The target was orotate phosphoribosyltransferase from Clostridia.

Target sequence: MKREEIEKMLKETGVIQEGHFVLTSGRHANIYMQCAKVLQYPEYAAKLAGEIAEKWKDTEIDVVIGPALGGVVLSYAAAEQIGVRSLFSERKNGSMQLRRGFDIKKGEKVLIVEDVVTTGGSVKEVIELMEEKKADIVGISSIIDRSSGNADFKYQFKPLLKVDIKSYKANECELCQKGIPVTRPGSRA

Starting minibinder sequence: ETLMEQYKRRFEEWRREHPERATERVKRAFKRFIEMMETGDADQYIDQYGEEALQRYFEENVLGQ

Computed backbone of the complex, before any changes:
């Protein structure tokens, strides 16, 4: 799929919403995103996962892992496209862990996936977990990179789409200055 | 008072009541929780699961309860 086709899919499913949003922090933003909206459709999840698999077609991968909850569906879909097993990590008592009897053997080649990379914090925790297991991390992919280049991973990062989100303190908001009405994210009446 | 300010106040109260449980791990988990609110990830969570679910997330994954 071309970049424009991916972007169209995300806009049509409502993953990407442009507007004037007030967040729980009190900050204002011009874009709100909910990747669950596209991943609820298995055929779209398969198409996006296929694009991820294509980015890594020349790389040997033994397992795909994503952090719960945002990475669970994508990890499964990408693993299916590649033909390998899928895992997910979970936070317990503030610590990212492999639970449910999941494990990684030393030297297994791991692709890490996430639906949206914001700060990269969750991905960094998965990286640390995989390094503790002495896995061979081949890289990271996501549907969306909204980090504005601030997610500095020491491994290759191949997102499908980069999205620049403008965020403002309420008293410095350009959208307020233009008179655009605010809404709460997810508000539908 | 924003929801973020409410959780900051609640966390400080909890730290005073449970000083022996406010480890560096818990403090880092809380910092990440606040980042979720600043980036809008908490707004997505609330949209998907409700505000009560965010409260349970805080209790279970930040405070370890």
């Amino acid at each position: 799929m071309k970049r424009e086709e991916i972007e169209k899919m995300l806009k049509e499913t409502g993953v990407i919403q442009e507007g004037h949003f007030v967040l729980t922090s009190g900050r204002h933003a011009n874009i709100y995103m909910q990747c669950a909206k596209v991943l609820q459709y298995p055929e779209y999840a398969a198409k996006l996962a296929g694009e991820i698999a294509e980015k890594w077609k020349d790389t040997e991968i033994d397992v795909v892992i994503g952090p719960a909850l945002g990475g669970v569906v994508l990890s499964y879909a990408a693993a299916e496209q590649i033909g390998v097993r899928s895992l997910f990590s979970e936070r317990k008592n503030g610590s990212m862990q492999l639970r449910r009897g999941f494990d990684i053997k030393k030297g297994e080649k791991v692709l890490i996936v996430e639906d949206v990379v914001t700060t990269g914090g969750s991905v960094k925790e998965v990286i640390e977990l995989m390094e503790e297991k002495k896995a061979d991390i081949v890289g990271i992919s996501s549907i969306i990179d909204r980090s504005s280049g601030n997610a500095d991973f020491k491994y290759q990062f191949k997102p499908l789409l980069k999205v620049d989100i403008k965020s403002y303190k309420a008293n410095e908001c350009e959208l307020c200055q233009k008179g655009i009405p605010v809404t709460r994210p997810g508000s539908r009446a | 008072e924003t929801l973020m300010e409410q959780y900051k106040r609640r966390f400080e109260e909890w730290r005073r009541e449970h000083p022996e449980r406010a480890t560096e791990r818990v403090k880092r988990a809380f910092k990440r929780f606040i980042e979720m609110m600043e980036t809008g990830d908490a707004d997505q969570y609330i949209d998907q699961y409700g505000e009560e679910a965010l409260q349970r997330y805080f209790e279970e994954n930040v405070l370890g309860q």

All structures and outcomes described here were computed from models of the binding interface, not measured.

The first trial combined p.Glu35Asp and p.Gly40Ala, which were predicted to compromise binding. The binder's Glu35, in helix 2, had grazed target Thr119, and its loop residue Gly40 had grazed target Leu23. The variant could not be placed confidently on the target. Alanine may have restricted a turn that needed glycine's flexibility, but the two mutations were not separated, and neither was kept.

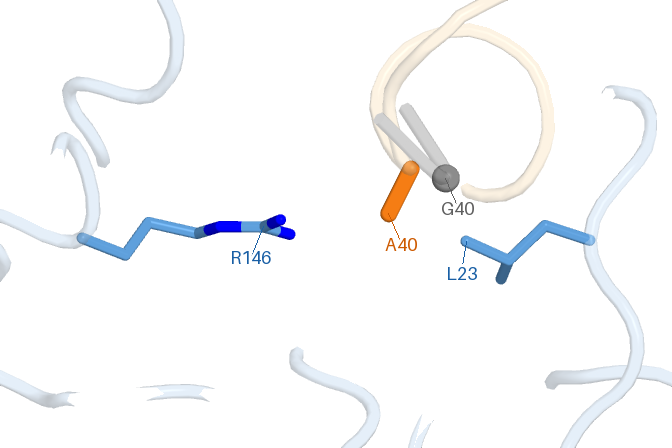
The p.Gly40Ala site near target Leu23 and Arg146, with old side chains in gray, new ones in orange and target residues in blue. Dashes in these pictures mark polar contacts in a single prediction; the text goes by what most predictions agree on, which may be fewer bonds.

With p.Arg32Met in helix 2, the modelled binder plausibly bound about as well as before. Arginine had formed a salt bridge with target Glu125 but also lay near the like charge of target Arg91. Methionine rested against target Gly121 and Glu125, so losing an attraction and a repulsion together may have evened out. The parent sequence was retained.

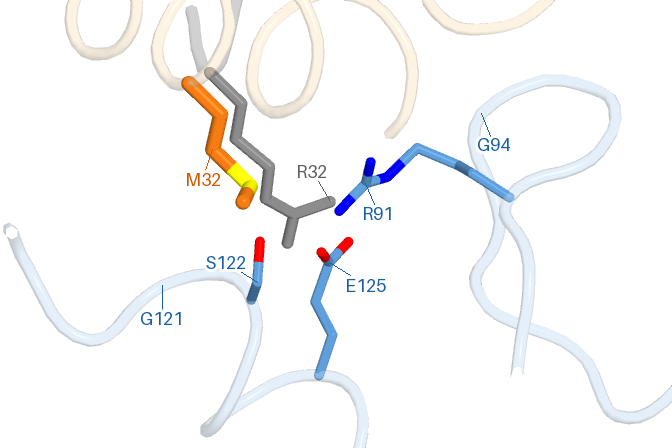
The p.Arg32Met mutation beside target Arg91, Gly121 and Glu125.

The p.Met37His variant looked, in prediction, like a far better binder than the parent sequence. Methionine, in helix 2, had only brushed the target loop from Leu23 to Ser25. Histidine hydrogen-bonded to Thr24, lay against Ser25 and made a backbone hydrogen bond to it, although binder Asp43 lost one of its bonds to Thr24. A polar ring probably suited this hydroxyl-rich loop better than a flexible thioether. This variant became the parent sequence.

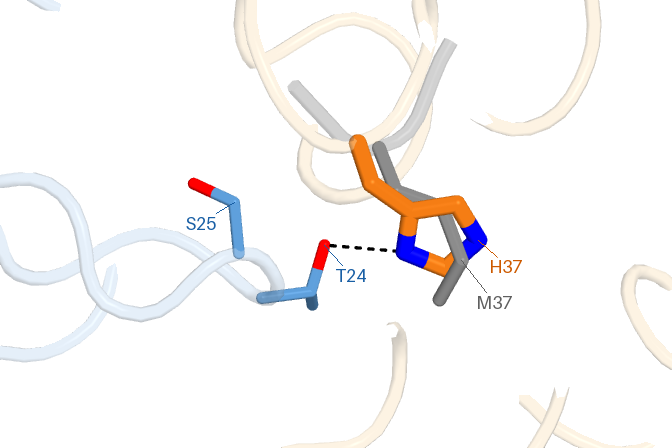
The p.Met37His mutation with target Thr24 and Ser25.

After p.Asp41Leu and p.Tyr49Ile, both in helix 3, the expected affinity was far lower, and the complex could not be modelled reliably. Asp41 had hydrogen-bonded to target Thr118, which a leucine side chain cannot do, and Tyr49 had leaned on target Leu69. Either loss could have been responsible, and the pair was discarded.

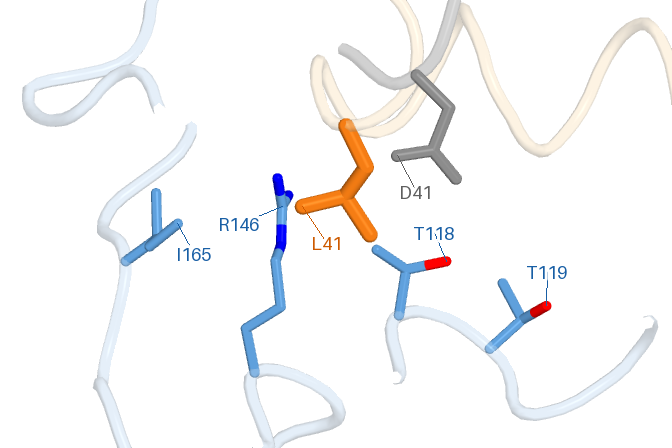
The p.Asp41Leu variant laid onto the earlier pose, near target Thr118, Thr119 and Arg146.

For p.Met4Gln, in helix 1, the computed verdict on binding was neutral. Both residues touched target Ser25 and formed a hydrogen bond between their backbone and that of target Thr24, an interaction that requires no particular side chain. A new salt bridge between binder Glu38 and target Arg27 brought no evident benefit, and Met4 stayed.

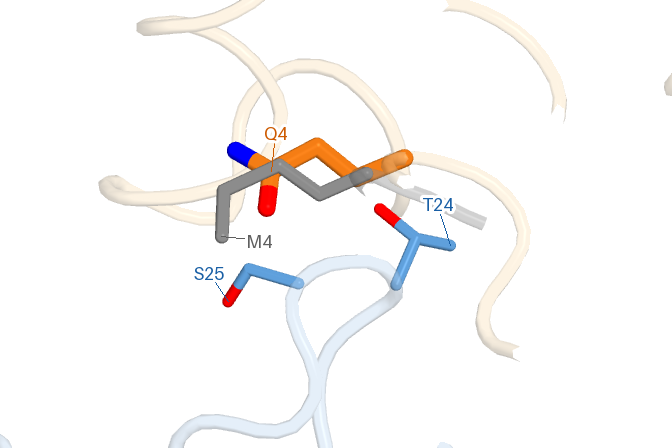
The p.Met4Gln mutation next to target Thr24 and Ser25.

The sixth trial paired p.Thr39Val with p.Asp43Asn, and binding was predicted to suffer. Valine, at the end of helix 2, preserved the backbone hydrogen bond to target Arg146. In helix 3, asparagine no longer nestled against target Thr24, but hydrogen-bonded to the backbones of target Val22, Thr24 and Pro185. These additional bonds left the decline unexplained, and neither mutation was carried forward.

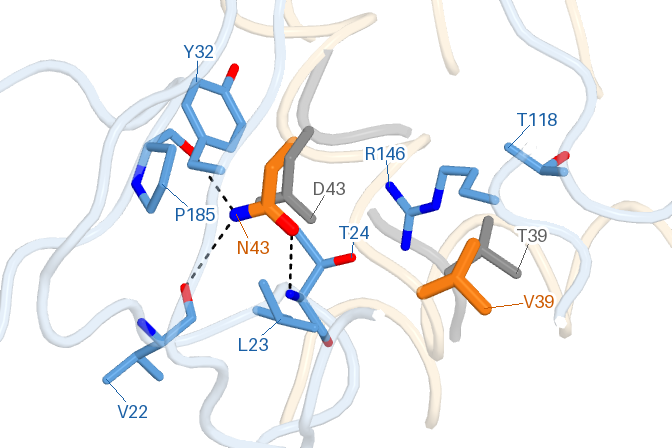
The p.Asp43Asn and p.Thr39Val mutations among target Val22, Thr24, Thr118, Arg146 and Pro185.

With p.Gln44Ala and p.Gln48Leu in helix 3, the modelled binder plausibly held the target better. Alanine gave up glutamine's packing against target Gln34, but kept the backbone hydrogen bond to it and the contact with target Tyr32. Leucine settled onto target Ala36, which glutamine had scarcely reached, and binder Thr39 came to rest on target Thr118. A closer nonpolar fit may explain the gain, though neither mutation could be credited alone. Both entered the parent sequence.

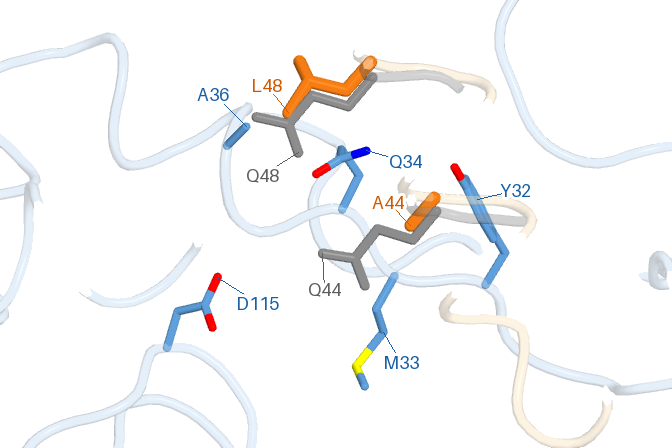
The p.Gln44Ala and p.Gln48Leu mutations facing target Tyr32, Gln34 and Ala36.

The p.Thr39Asp variant appeared in the models to be a weaker binder than the parent sequence. The backbone bond to target Arg146 survived, but both this residue and binder Asp41 ceased to pack against target Thr118. A second carboxylate so near Asp41 may have unsettled the local fit, so threonine was kept.

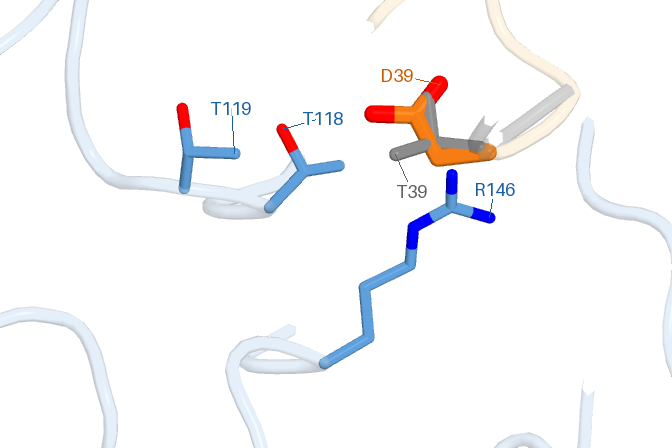
The p.Thr39Asp mutation near target Thr118, Thr119 and Arg146.

After p.Lys27Leu and p.Arg32Met, both in helix 2, the predicted affinity was higher. Neither residue at binder position 27 contacted the target consistently. Methionine again traded the salt bridge and the nearby like charge for packing, now against target Gly121, Ser122 and Glu125. Because p.Arg32Met alone had been neutral in an earlier background, Leu27 may have helped by stabilizing the helix, but it was never tested alone. Both mutations joined the parent sequence.

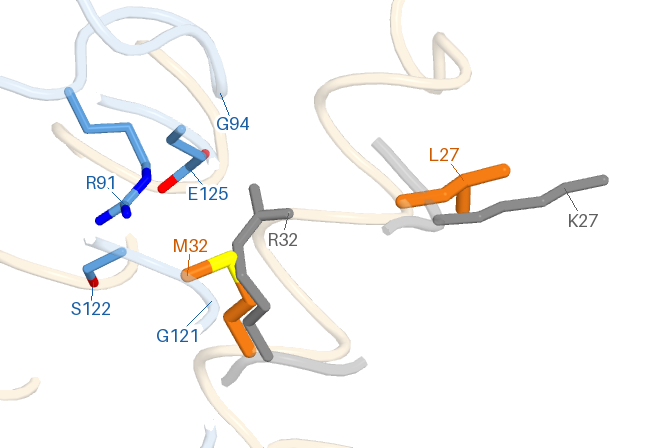
The p.Arg32Met and p.Lys27Leu mutations, with target Arg91, Gly121, Ser122 and Glu125.

For p.Arg10Glu in helix 1 together with p.Gln55Leu in helix 4, the computed verdict was strongly unfavorable. Neither original residue had any lasting contact with the target, yet the variant found no dependable binding position. The contacts offered no explanation, although the binder's own fold may have been disturbed. Both mutations were dropped.

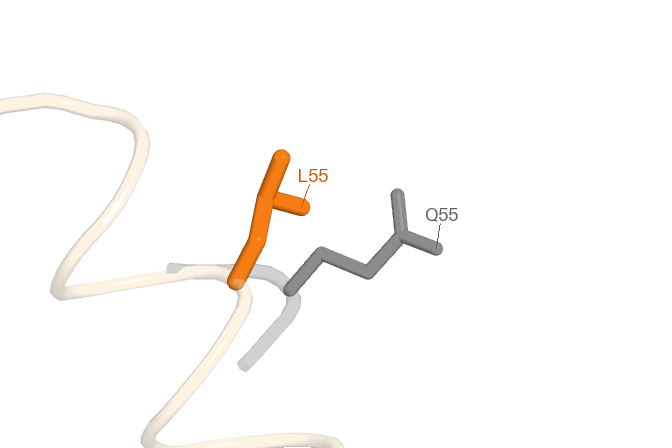
The p.Gln55Leu variant laid onto the earlier pose, with no target residue close enough to be drawn.

Were p.Asp47Asn introduced into helix 3, the models suggested, binding would probably be impaired. Aspartate had hydrogen-bonded to target Tyr32 and sat against target Gly186, whereas asparagine only skimmed them. A carboxylate is a stronger acceptor for a tyrosine hydroxyl than an amide, which may explain why so similar a shape did not suffice. Asp47 remained.

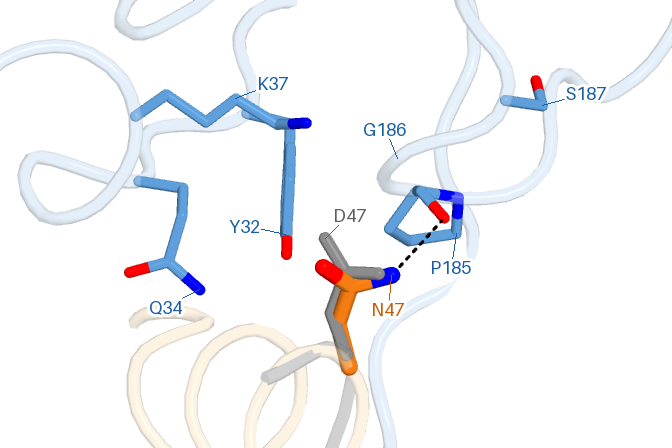
The p.Asp47Asn mutation near target Tyr32, Gln34, Pro185 and Gly186.

With p.Glu38Tyr in helix 2 and p.Ile46Trp in helix 3, predicted binding was much poorer. Both original residues had made only glancing contacts, whereas tyrosine lay against target Ser25 and Arg27, and tryptophan against target Thr24. The added contact did not account for the loss, though large rings may have been awkward beside this polar loop. The parent sequence was unchanged.

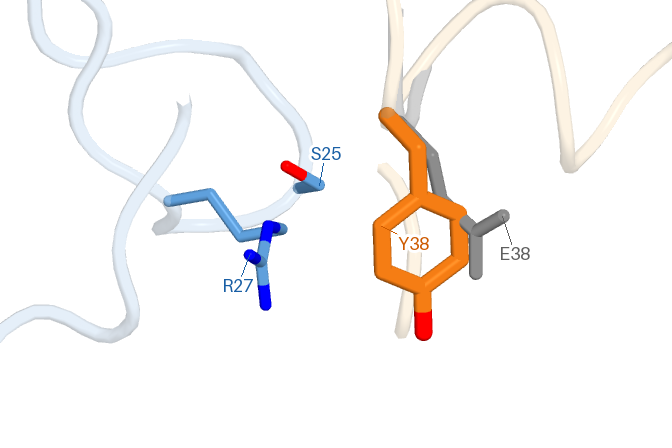
The p.Glu38Tyr mutation beside target Ser25 and Arg27.

The variant carrying p.His37Met and p.Asn61Asp looked far weaker than the parent sequence in the predictions. Restoring methionine removed the hydrogen bond to target Thr24. Aspartate, in helix 4, kept the main-chain pairing with target Gly94 but lost asparagine's bond to the backbone of target Arg91, perhaps because it lacks an amide donor. The third trial pointed to the loss of histidine as a likely cause, without clearing Asp61. Neither mutation was kept.

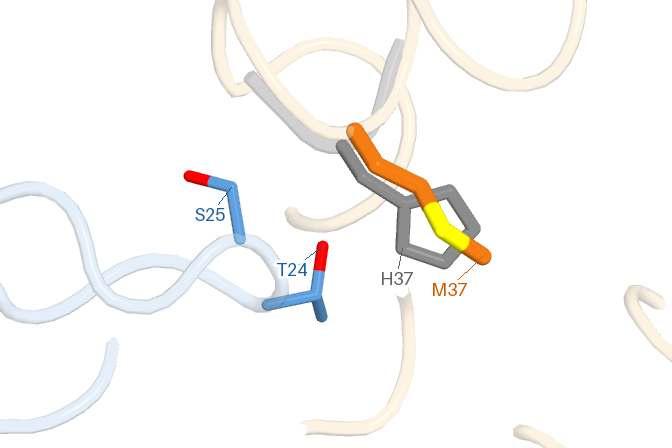
The p.His37Met mutation with target Thr24 and Ser25.

After p.Ala44Leu, the computed affinity was far lower. Leucine spread across target Tyr32, Met33 and Gln34 but lost the backbone bond to Gln34, while binder Asp47 switched its hydrogen bond from Tyr32 to Gln34. Since the longer glutamine had preserved both original bonds, leucine's branched, nonpolar bulk probably mattered more than length. Alanine was retained.

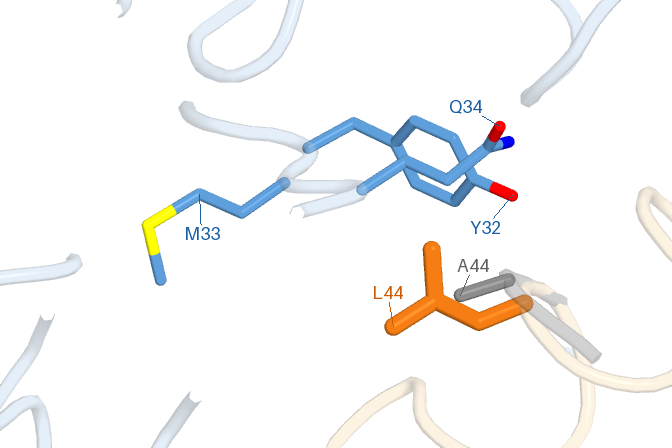
The p.Ala44Leu mutation against target Tyr32, Met33 and Gln34.

For p.Leu3Arg in helix 1 and p.Ile46Arg in helix 3, the predicted effect on binding was strongly unfavorable. Binder position 3 still rested on target Thr24 and position 46 still grazed it, while binder Asp43 regained a hydrogen bond there. The contacts thus revealed little, but two positive charges replacing nonpolar residues near the same threonine may have been costly. The pair was rejected.

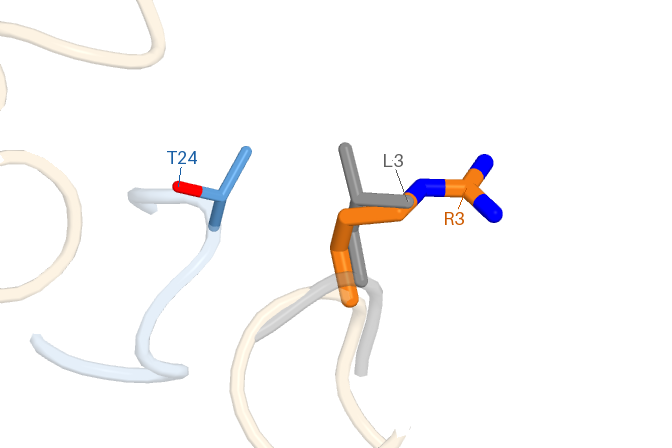
The p.Leu3Arg mutation beside target Thr24.

Making p.Arg25Leu and p.Glu38Ala in helix 2 was expected to compromise binding severely, and no credible complex emerged. In the parent sequence, Arg25 had lightly touched target Gly94 and Ser95, and Glu38 had loosely approached several target residues, including Arg27. Such faint contacts did not explain the result, though the charges may have acted at longer range. Both original residues stayed.

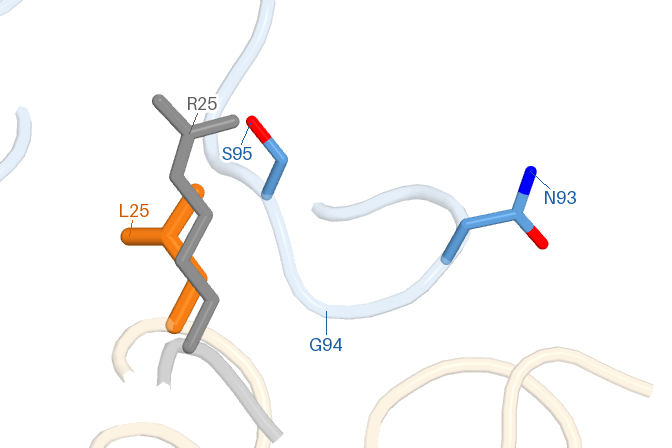
The p.Arg25Leu mutation near target Asn93, Gly94 and Ser95.

With p.Asp43Glu in helix 3 and p.Glu60Gln in helix 4, the modelled binder bound much less well. Asp43 had fitted against target Leu23, Thr24 and Pro185, with hydrogen bonds to Thr24 and Tyr32. Glutamate exchanged this network for packing on Tyr32 and a salt bridge with target Arg188, while binder position 60 still just brushed target Asn93. The longer acid probably fitted poorly, although its effect was not isolated. Neither mutation was adopted.

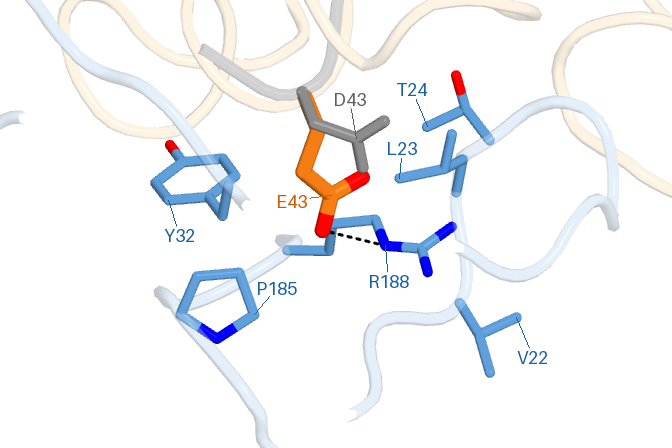
The p.Asp43Glu mutation among target Leu23, Thr24, Tyr32, Pro185 and Arg188.

The best design was therefore that of the ninth trial, carrying p.Lys27Leu, p.Arg32Met, p.Met37His, p.Gln44Ala and p.Gln48Leu. Its interface was modelled with confidence, and it was predicted to bind far better than the starting design.

Final sequence: ETLMEQYKRRFEEWRREHPERATERVLRAFKMFIEMHETGDADAYIDLYGEEALQRYFEENVLGQ

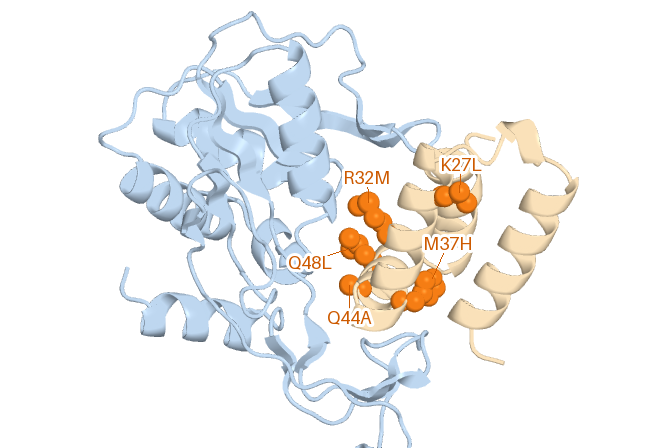
The final complex, with the target in pale blue, the binder in pale orange and side chains differing from the start as orange spheres.

The predictions favored a binder that met the target's Thr24–Ser25 loop with a hydrogen-bonding histidine at position 37, supported by the backbone of residue 4. Single mutations also supported Thr39 against target Thr118, a small Ala44 beside target Tyr32, and a carboxylate at position 47 bonded to that tyrosine. Paired mutations suggested, less firmly, short acids at binder positions 41 and 43, nonpolar residues at 3, 27, 32 and 48, tyrosine at 49 and an amide at 61. The models disfavored leucine at 44, aspartate at 39, and combinations placing large aromatics or arginines beside the Thr24 loop. Extra contacts or salt bridges did not by themselves improve predicted binding, and residues with little target contact were not necessarily safe to change.